# Mutating a nanobody against a Bacillaceae HMA domain-containing protein

Target, an HMA domain-containing protein from Bacillaceae: METGVFFVKNMSNQQDADKVLNTLLDVWGIGRAEVHLENHQAVFTYDKRMASYQDFQYALIDRGYHAEPVEK

Starting nanobody, numbered sequentially along the chain: EVQLVESGGGVVQPGRSLRLSCAASGFSSMHGPQHWVRQAPGKGLEWIGNISVEWYKQYNPSLKSLVTISRDDSTNTLYLQMNSLRAEDTAIYYCARRDKMEQRVEYWGKGTLVTVSS

All structures and outcomes here were computed, and none was measured in an experiment.

## Mutant 1: R104Q

When it came to R104Q, predicted binding stayed where it was. In the binder's CDR3, Arg104 had sat near the target's Arg32, another positive charge. Glutamine removed that pairing but only grazed Gly31 and Arg32, which suggested that the repulsion had cost little. The starting design remained the incumbent.

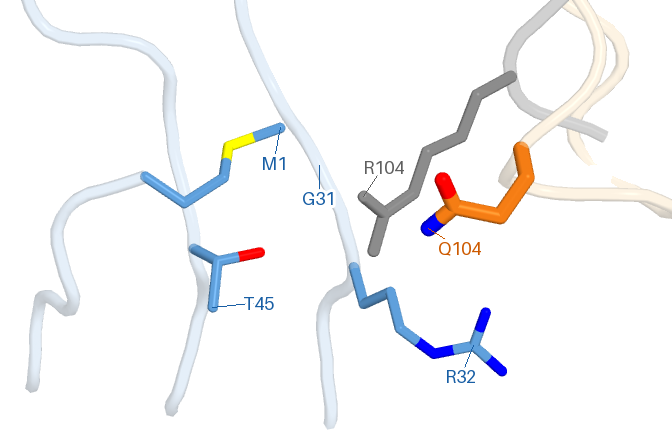
R104Q, with the old side chain in gray, the new one in orange, and target residues including Gly31 and Arg32 in blue. The close-ups each come from a single predicted structure, whose polar contacts are dashed; the text follows the consensus of the predictions, so the two can differ.

## Mutant 2: E106Y

The call for E106Y was that predicted binding went up. Glu106 in CDR3 had hardly reached the target's Trp28. Tyrosine packed against it and hydrogen-bonded to the backbone of neighboring Gly29. An aromatic ring probably suited this tryptophan better than a carboxylate, enough to outweigh a hydrogen bond lost between binder Gln58 and the backbone of target Asp55. This mutant became the incumbent.

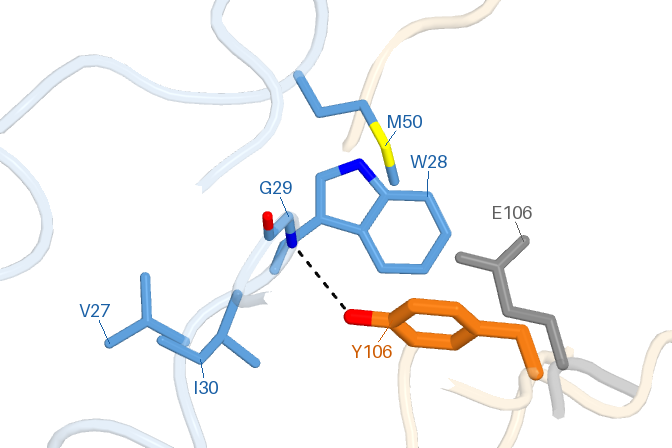
E106Y beside target residues Val27, Trp28, Gly29 and Met50.

## Mutant 3: H31N

Carrying H31N, the nanobody was predicted to bind no differently from the incumbent. Neither histidine nor asparagine at this CDR1 position kept any stable contact with the target, and the mutation was not retained.

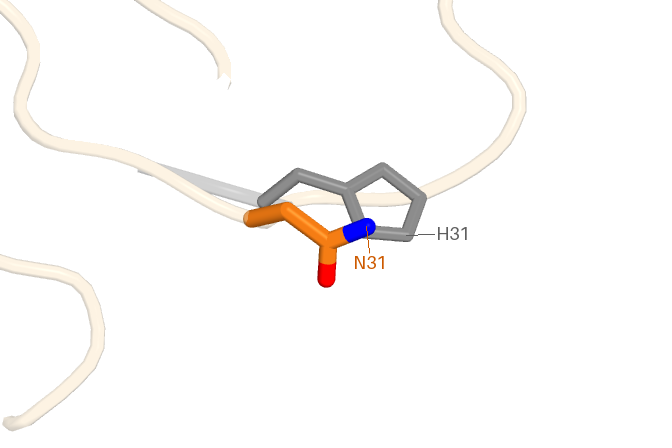
H31N, with no target residue near enough to be drawn.

## Mutant 4: P33A

Per the predictions, P33A appeared neutral. Pro33 in CDR1 had rested against target Asp26. Alanine kept that contact and added a hydrogen bond to it from its own backbone, plausibly using the amide hydrogen that proline lacks. Binder Tyr106 meanwhile lost its bond to target Gly29, perhaps cancelling the gain. The incumbent stood.

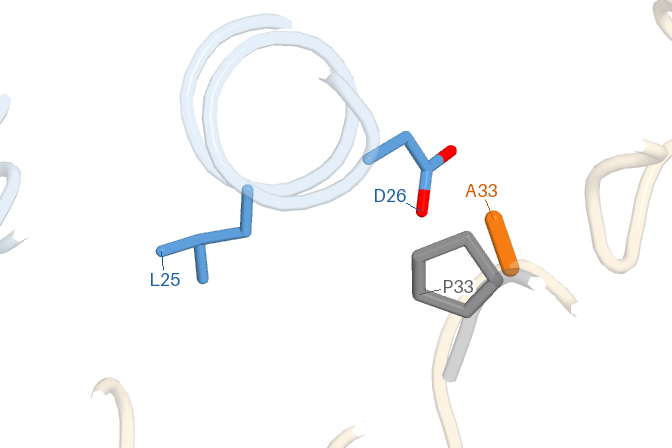
P33A next to target Leu25 and Asp26.

## Mutant 5: R104G

As for R104G, modelled binding held level. In the incumbent, Arg104 lay against target Gly31, which glycine merely brushed. Losing the whole side chain made little difference, so that packing seemed dispensable. The incumbent was unchanged.

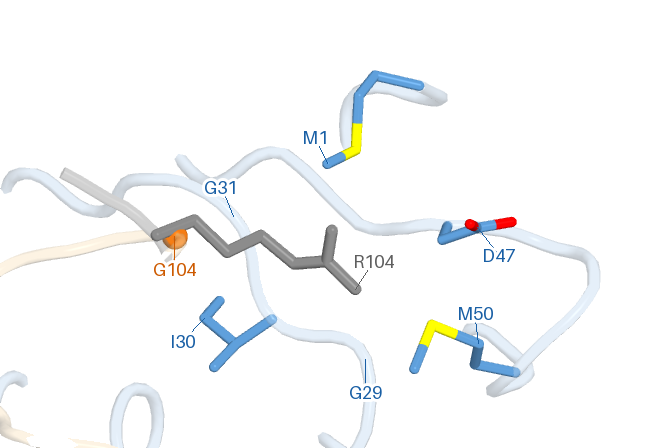
R104G with target residues including Gly29, Ile30 and Gly31.

## Mutant 6: S52T

For S52T, the computed call was that binding went down. Ser52 in CDR2 had lightly touched target Asp26 and Arg63, whereas threonine packed against Asp26. The extra methyl group may have been unwelcome beside a carboxylate, but the contacts did not clearly explain the loss. Serine stayed.

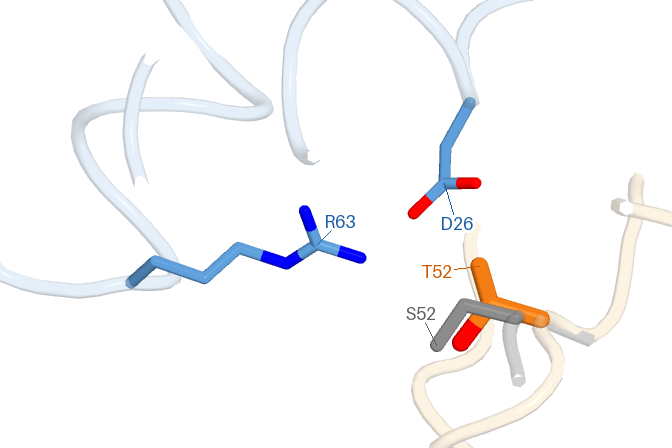
S52T near target Asp26 and Arg63.

## Mutant 7: P33Y

With P33Y, the nanobody was predicted to be a far weaker binder than the incumbent. Proline had fitted against target Asp26, but the tyrosine mutant could not be placed reliably on the target. Since alanine had been tolerated, the ring was probably too large for this site. The mutation was dropped.

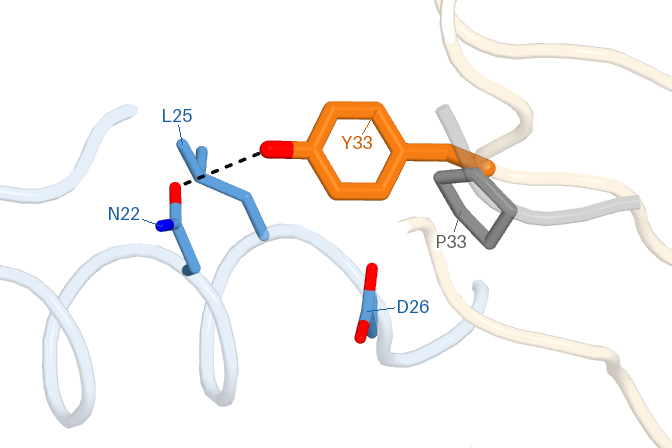
P33Y with target Asn22, Leu25 and Asp26.

## Mutant 8: R98L

In the modelling, R98L appeared to compromise binding. Arg98 in CDR3 had leaned on target Ile30 and hydrogen-bonded to the backbone of Gly31. Leucine packed against target Leu25 instead. Its side chain cannot donate a hydrogen bond, and the nonpolar contact apparently did not compensate. Arginine was kept.

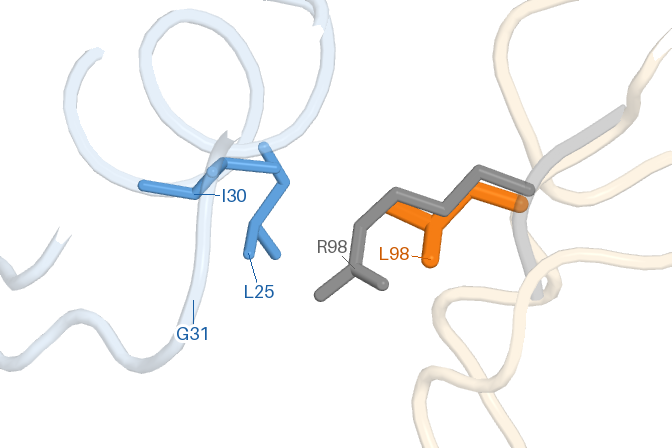
R98L alongside target Leu25, Ile30 and Gly31.

## Mutant 9: P33A, N50Q, E102D, Y106L

When it came to P33A, N50Q, E102D and Y106L together, predicted binding got much worse. No dependable complex emerged, and the set was discarded. In the incumbent, Asn50 in CDR2 had bonded to the backbone of target Asp26, and Tyr106 had engaged target Trp28 and Gly29. P33A had been neutral alone and binder Glu102 had no lasting contact, so suspicion fell on the longer amide at 50 and the lost ring at 106, though neither was isolated.

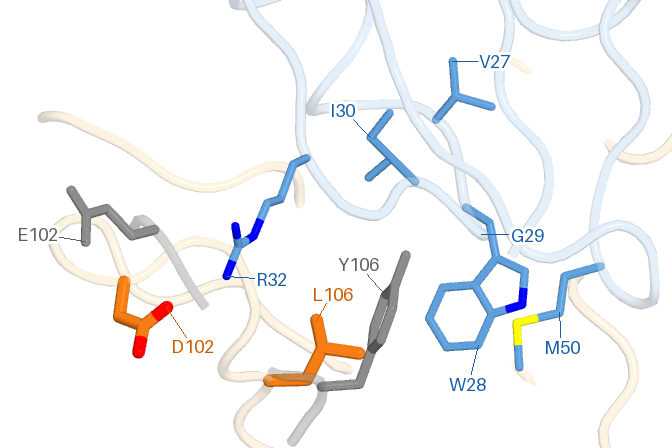
Y106L and E102D with target residues including Trp28, Gly29 and Arg32.

## Mutant 10: K100E

The call on K100E was a drop in predicted binding. Lys100 in CDR3 had formed a salt bridge with target Asp26, packed against Leu25 and hydrogen-bonded to the backbone of Asn22. Glutamate held none of these contacts, probably in part because Asp26 repelled it. Lysine remained.

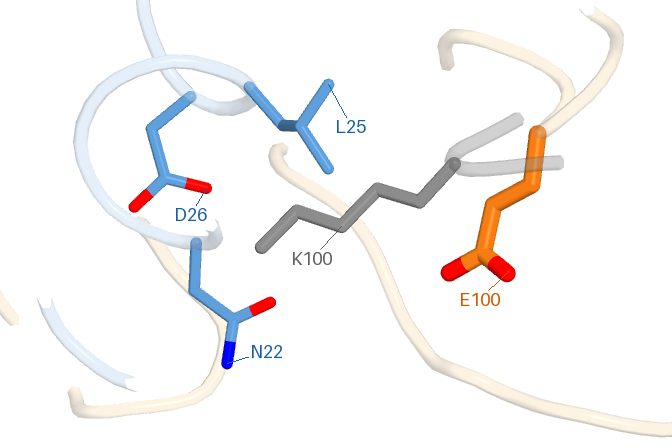
K100E near target Asn22, Leu25 and Asp26.

## Mutant 11: H35Y, Y56R, E102D, R104K

Carrying H35Y, Y56R, E102D and R104K, the nanobody was expected to bind far more weakly than the incumbent. Its position on the target became uncertain, and it was set aside. His35 in CDR1 had packed against target Trp28, where tyrosine may have been too bulky. Tyr56 in CDR2 had lain against target Arg63, where arginine would bring a like charge. Binder positions 102 and 104 seemed less involved, but no single mutation could be blamed.

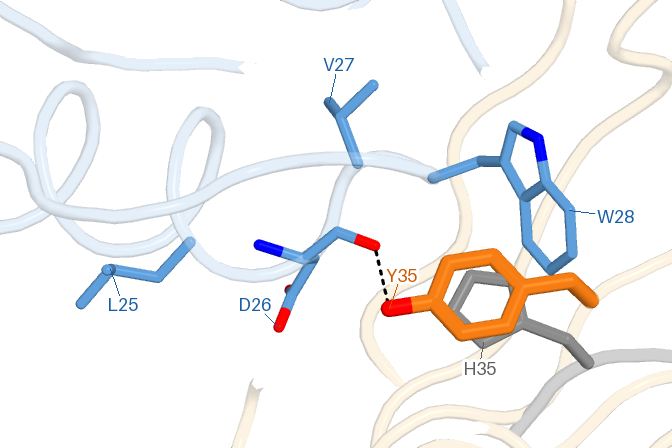
H35Y with target residues Leu25 through Trp28.

## Mutant 12: Y56K, Q58A, R98S, Y106F

Per the predictions, combining Y56K, Q58A, R98S and Y106F appeared to compromise binding severely. The original side chains had met the target at Arg63, at Ala59, at Ile30 and Gly31, and at Trp28 and Gly29, respectively. Serine lacks arginine's reach and phenylalanine lacks tyrosine's hydroxyl, so bonds to the target backbone may have gone. Without a trustworthy model of the complex, the cause stayed open, and the incumbent was kept.

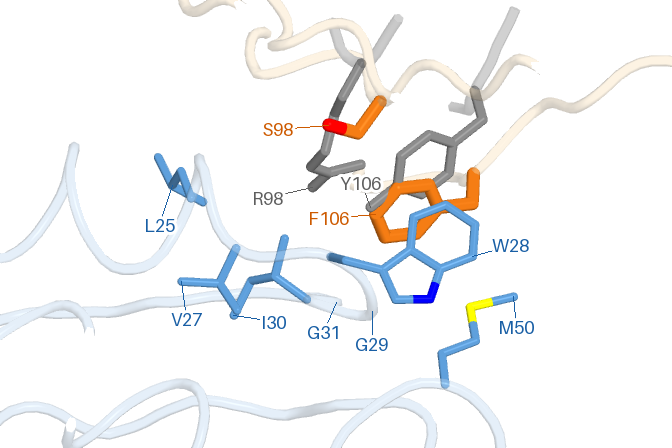
Y106F and R98S with target residues including Trp28, Gly29, Ile30 and Gly31.

## Mutant 13: H35V

With H35V, computed binding got much worse, and no convincing placement on the target remained. Valine is shorter than histidine and branched, and presumably could not replace the flat ring against target Trp28. This single mutation marked binder His35 as sensitive, and histidine stayed.

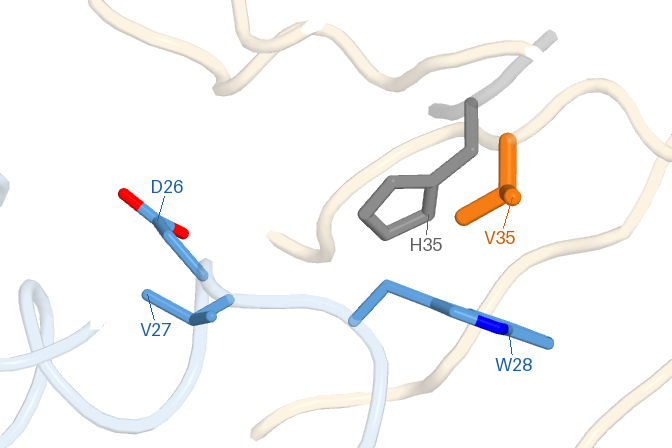
H35V beside target Asp26, Val27 and Trp28.

## Mutant 14: P33A, Q58R, Q103P, R104G

The call for P33A, Q58R, Q103P and R104G together was that predicted binding rose. Gln58 in CDR2 had packed against target Ala59. Arginine kept that contact, packed against the target's Tyr58, bonded to its backbone and formed a salt bridge with target Asp62. In CDR3, Pro103 settled against target Gly31 and Arg32, where glutamine had only skimmed Arg32, while Gly104 made little contact.

Binder Ala33 again bonded to target Asp26, and binder Arg98 moved its packing and backbone bond from target Ile30 and Gly31 to Leu25. Because P33A and R104G had each been neutral alone, Q58R and Q103P were the likelier contributors, though the mutations may have cooperated. All four entered the new incumbent.

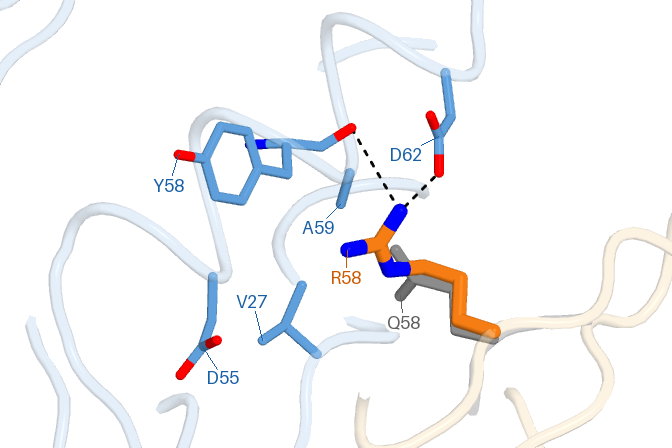
Q58R with target residues including Tyr58, Ala59 and Asp62.

## Mutant 15: Y56G

Carrying Y56G, the nanobody was predicted to be a weaker binder than the incumbent. Glycine gave up the tyrosine's packing against target Arg63. Binder Trp55 picked up contacts with target Lys19 and Arg63, and binder Glu54 no longer sat near target Asp26, but these shifts apparently did not make up for the ring. Tyrosine was retained.

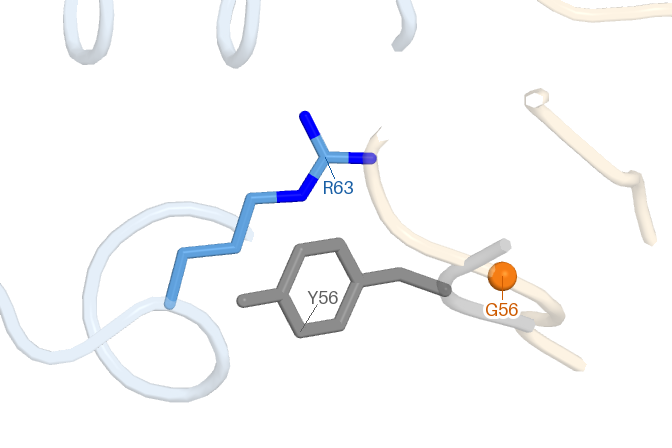
Y56G next to target Arg63.

## Mutant 16: E54D

In the modelling, E54D appeared to boost binding. Glu54 in CDR2 had placed its negative charge near target Asp26. Aspartate, one methylene shorter, formed a salt bridge with target Arg63 instead, probably trading repulsion for attraction. New hydrogen bonds also linked binder Ser52 to target Asp26, binder Tyr56 to the backbone of target Asp62, and binder Tyr106 to the backbone of target Val27. This mutant became the incumbent.

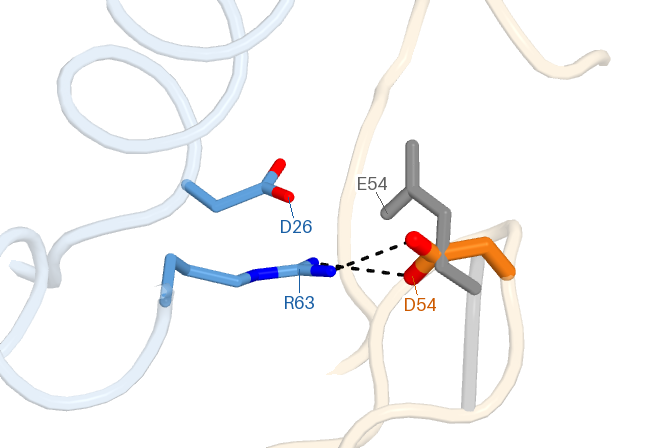
E54D with target Asp26 and Arg63.

## Mutant 17: G32H, V53A, Y56S, M101E

When it came to G32H, V53A, Y56S and M101E, predicted binding fell sharply. Tyr56 had packed against target Asp62 and Arg63 and bonded to the Asp62 backbone, whereas serine scarcely reached Arg63. The other mutated positions had little or no target contact before or after. Binder Ala33 and Tyr106 also lost their bonds to target Asp26 and Val27, respectively. Given Y56G, the missing ring was a plausible contributor, though its share was unknown. The incumbent stood.

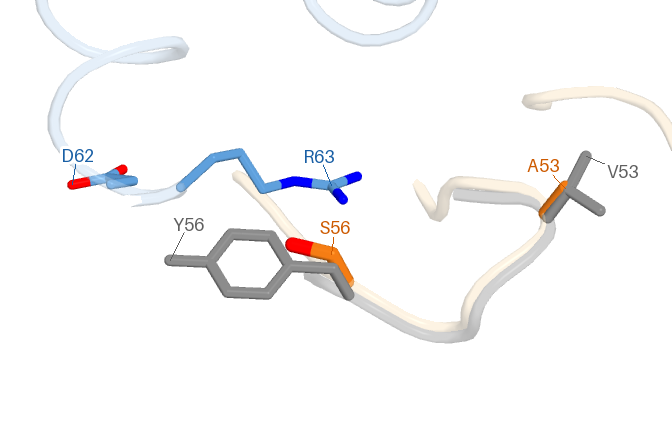
Y56S and V53A near target Asp62 and Arg63.

## What the predictions favored

The best design was mutant 16, carrying P33A, E54D, Q58R, Q103P, R104G and E106Y. It was predicted to bind far better than the starting nanobody, with a confidently modelled interface.

Final sequence: EVQLVESGGGVVQPGRSLRLSCAASGFSSMHGAQHWVRQAPGKGLEWIGNISVDWYKRYNPSLKSLVTISRDDSTNTLYLQMNSLRAEDTAIYYCARRDKMEPGVYYWGKGTLVTVSS

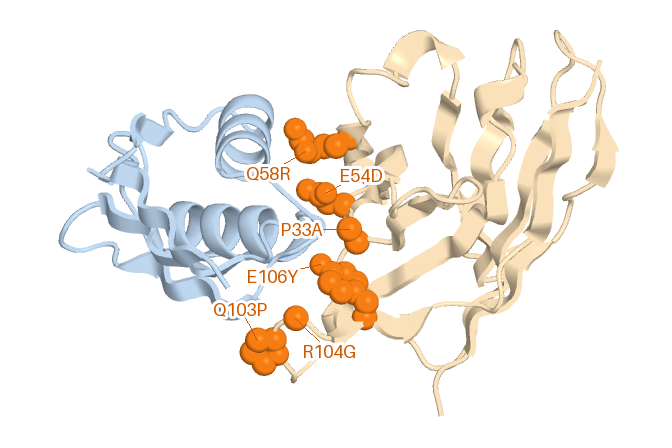
The whole final complex, with the target in pale blue, the binder in pale orange and side chains that differ from the start as orange spheres.

The predictions favored a largely aromatic cradle around target Trp28, built from binder His35 and Tyr106 with framework residues Val37, Trp47, Ala96 and Trp108. Tyrosine suited position 106, offering both packing and hydrogen bonds to the target backbone. Nearby, binder Arg98 supplied a long hydrogen-bond donor, and Pro103 lay against target Gly31 and Arg32.

Around target Asp26, they favored a small residue at binder position 33 and compact polar ones, Asn50 and Ser52. Lysine was preferred to glutamate at 100, although Lys100 was not among the final contacts. The target helix bearing Asp62 and Arg63 was best met by complementary charges, binder Arg58 and Asp54, together with the ring of Tyr56.

The changes to avoid, by these predictions, were bulk at binder position 33, branching at 52, loss of the ring at 35 or 56, leucine in place of Arg98, and acidic side chains reaching toward target Asp26.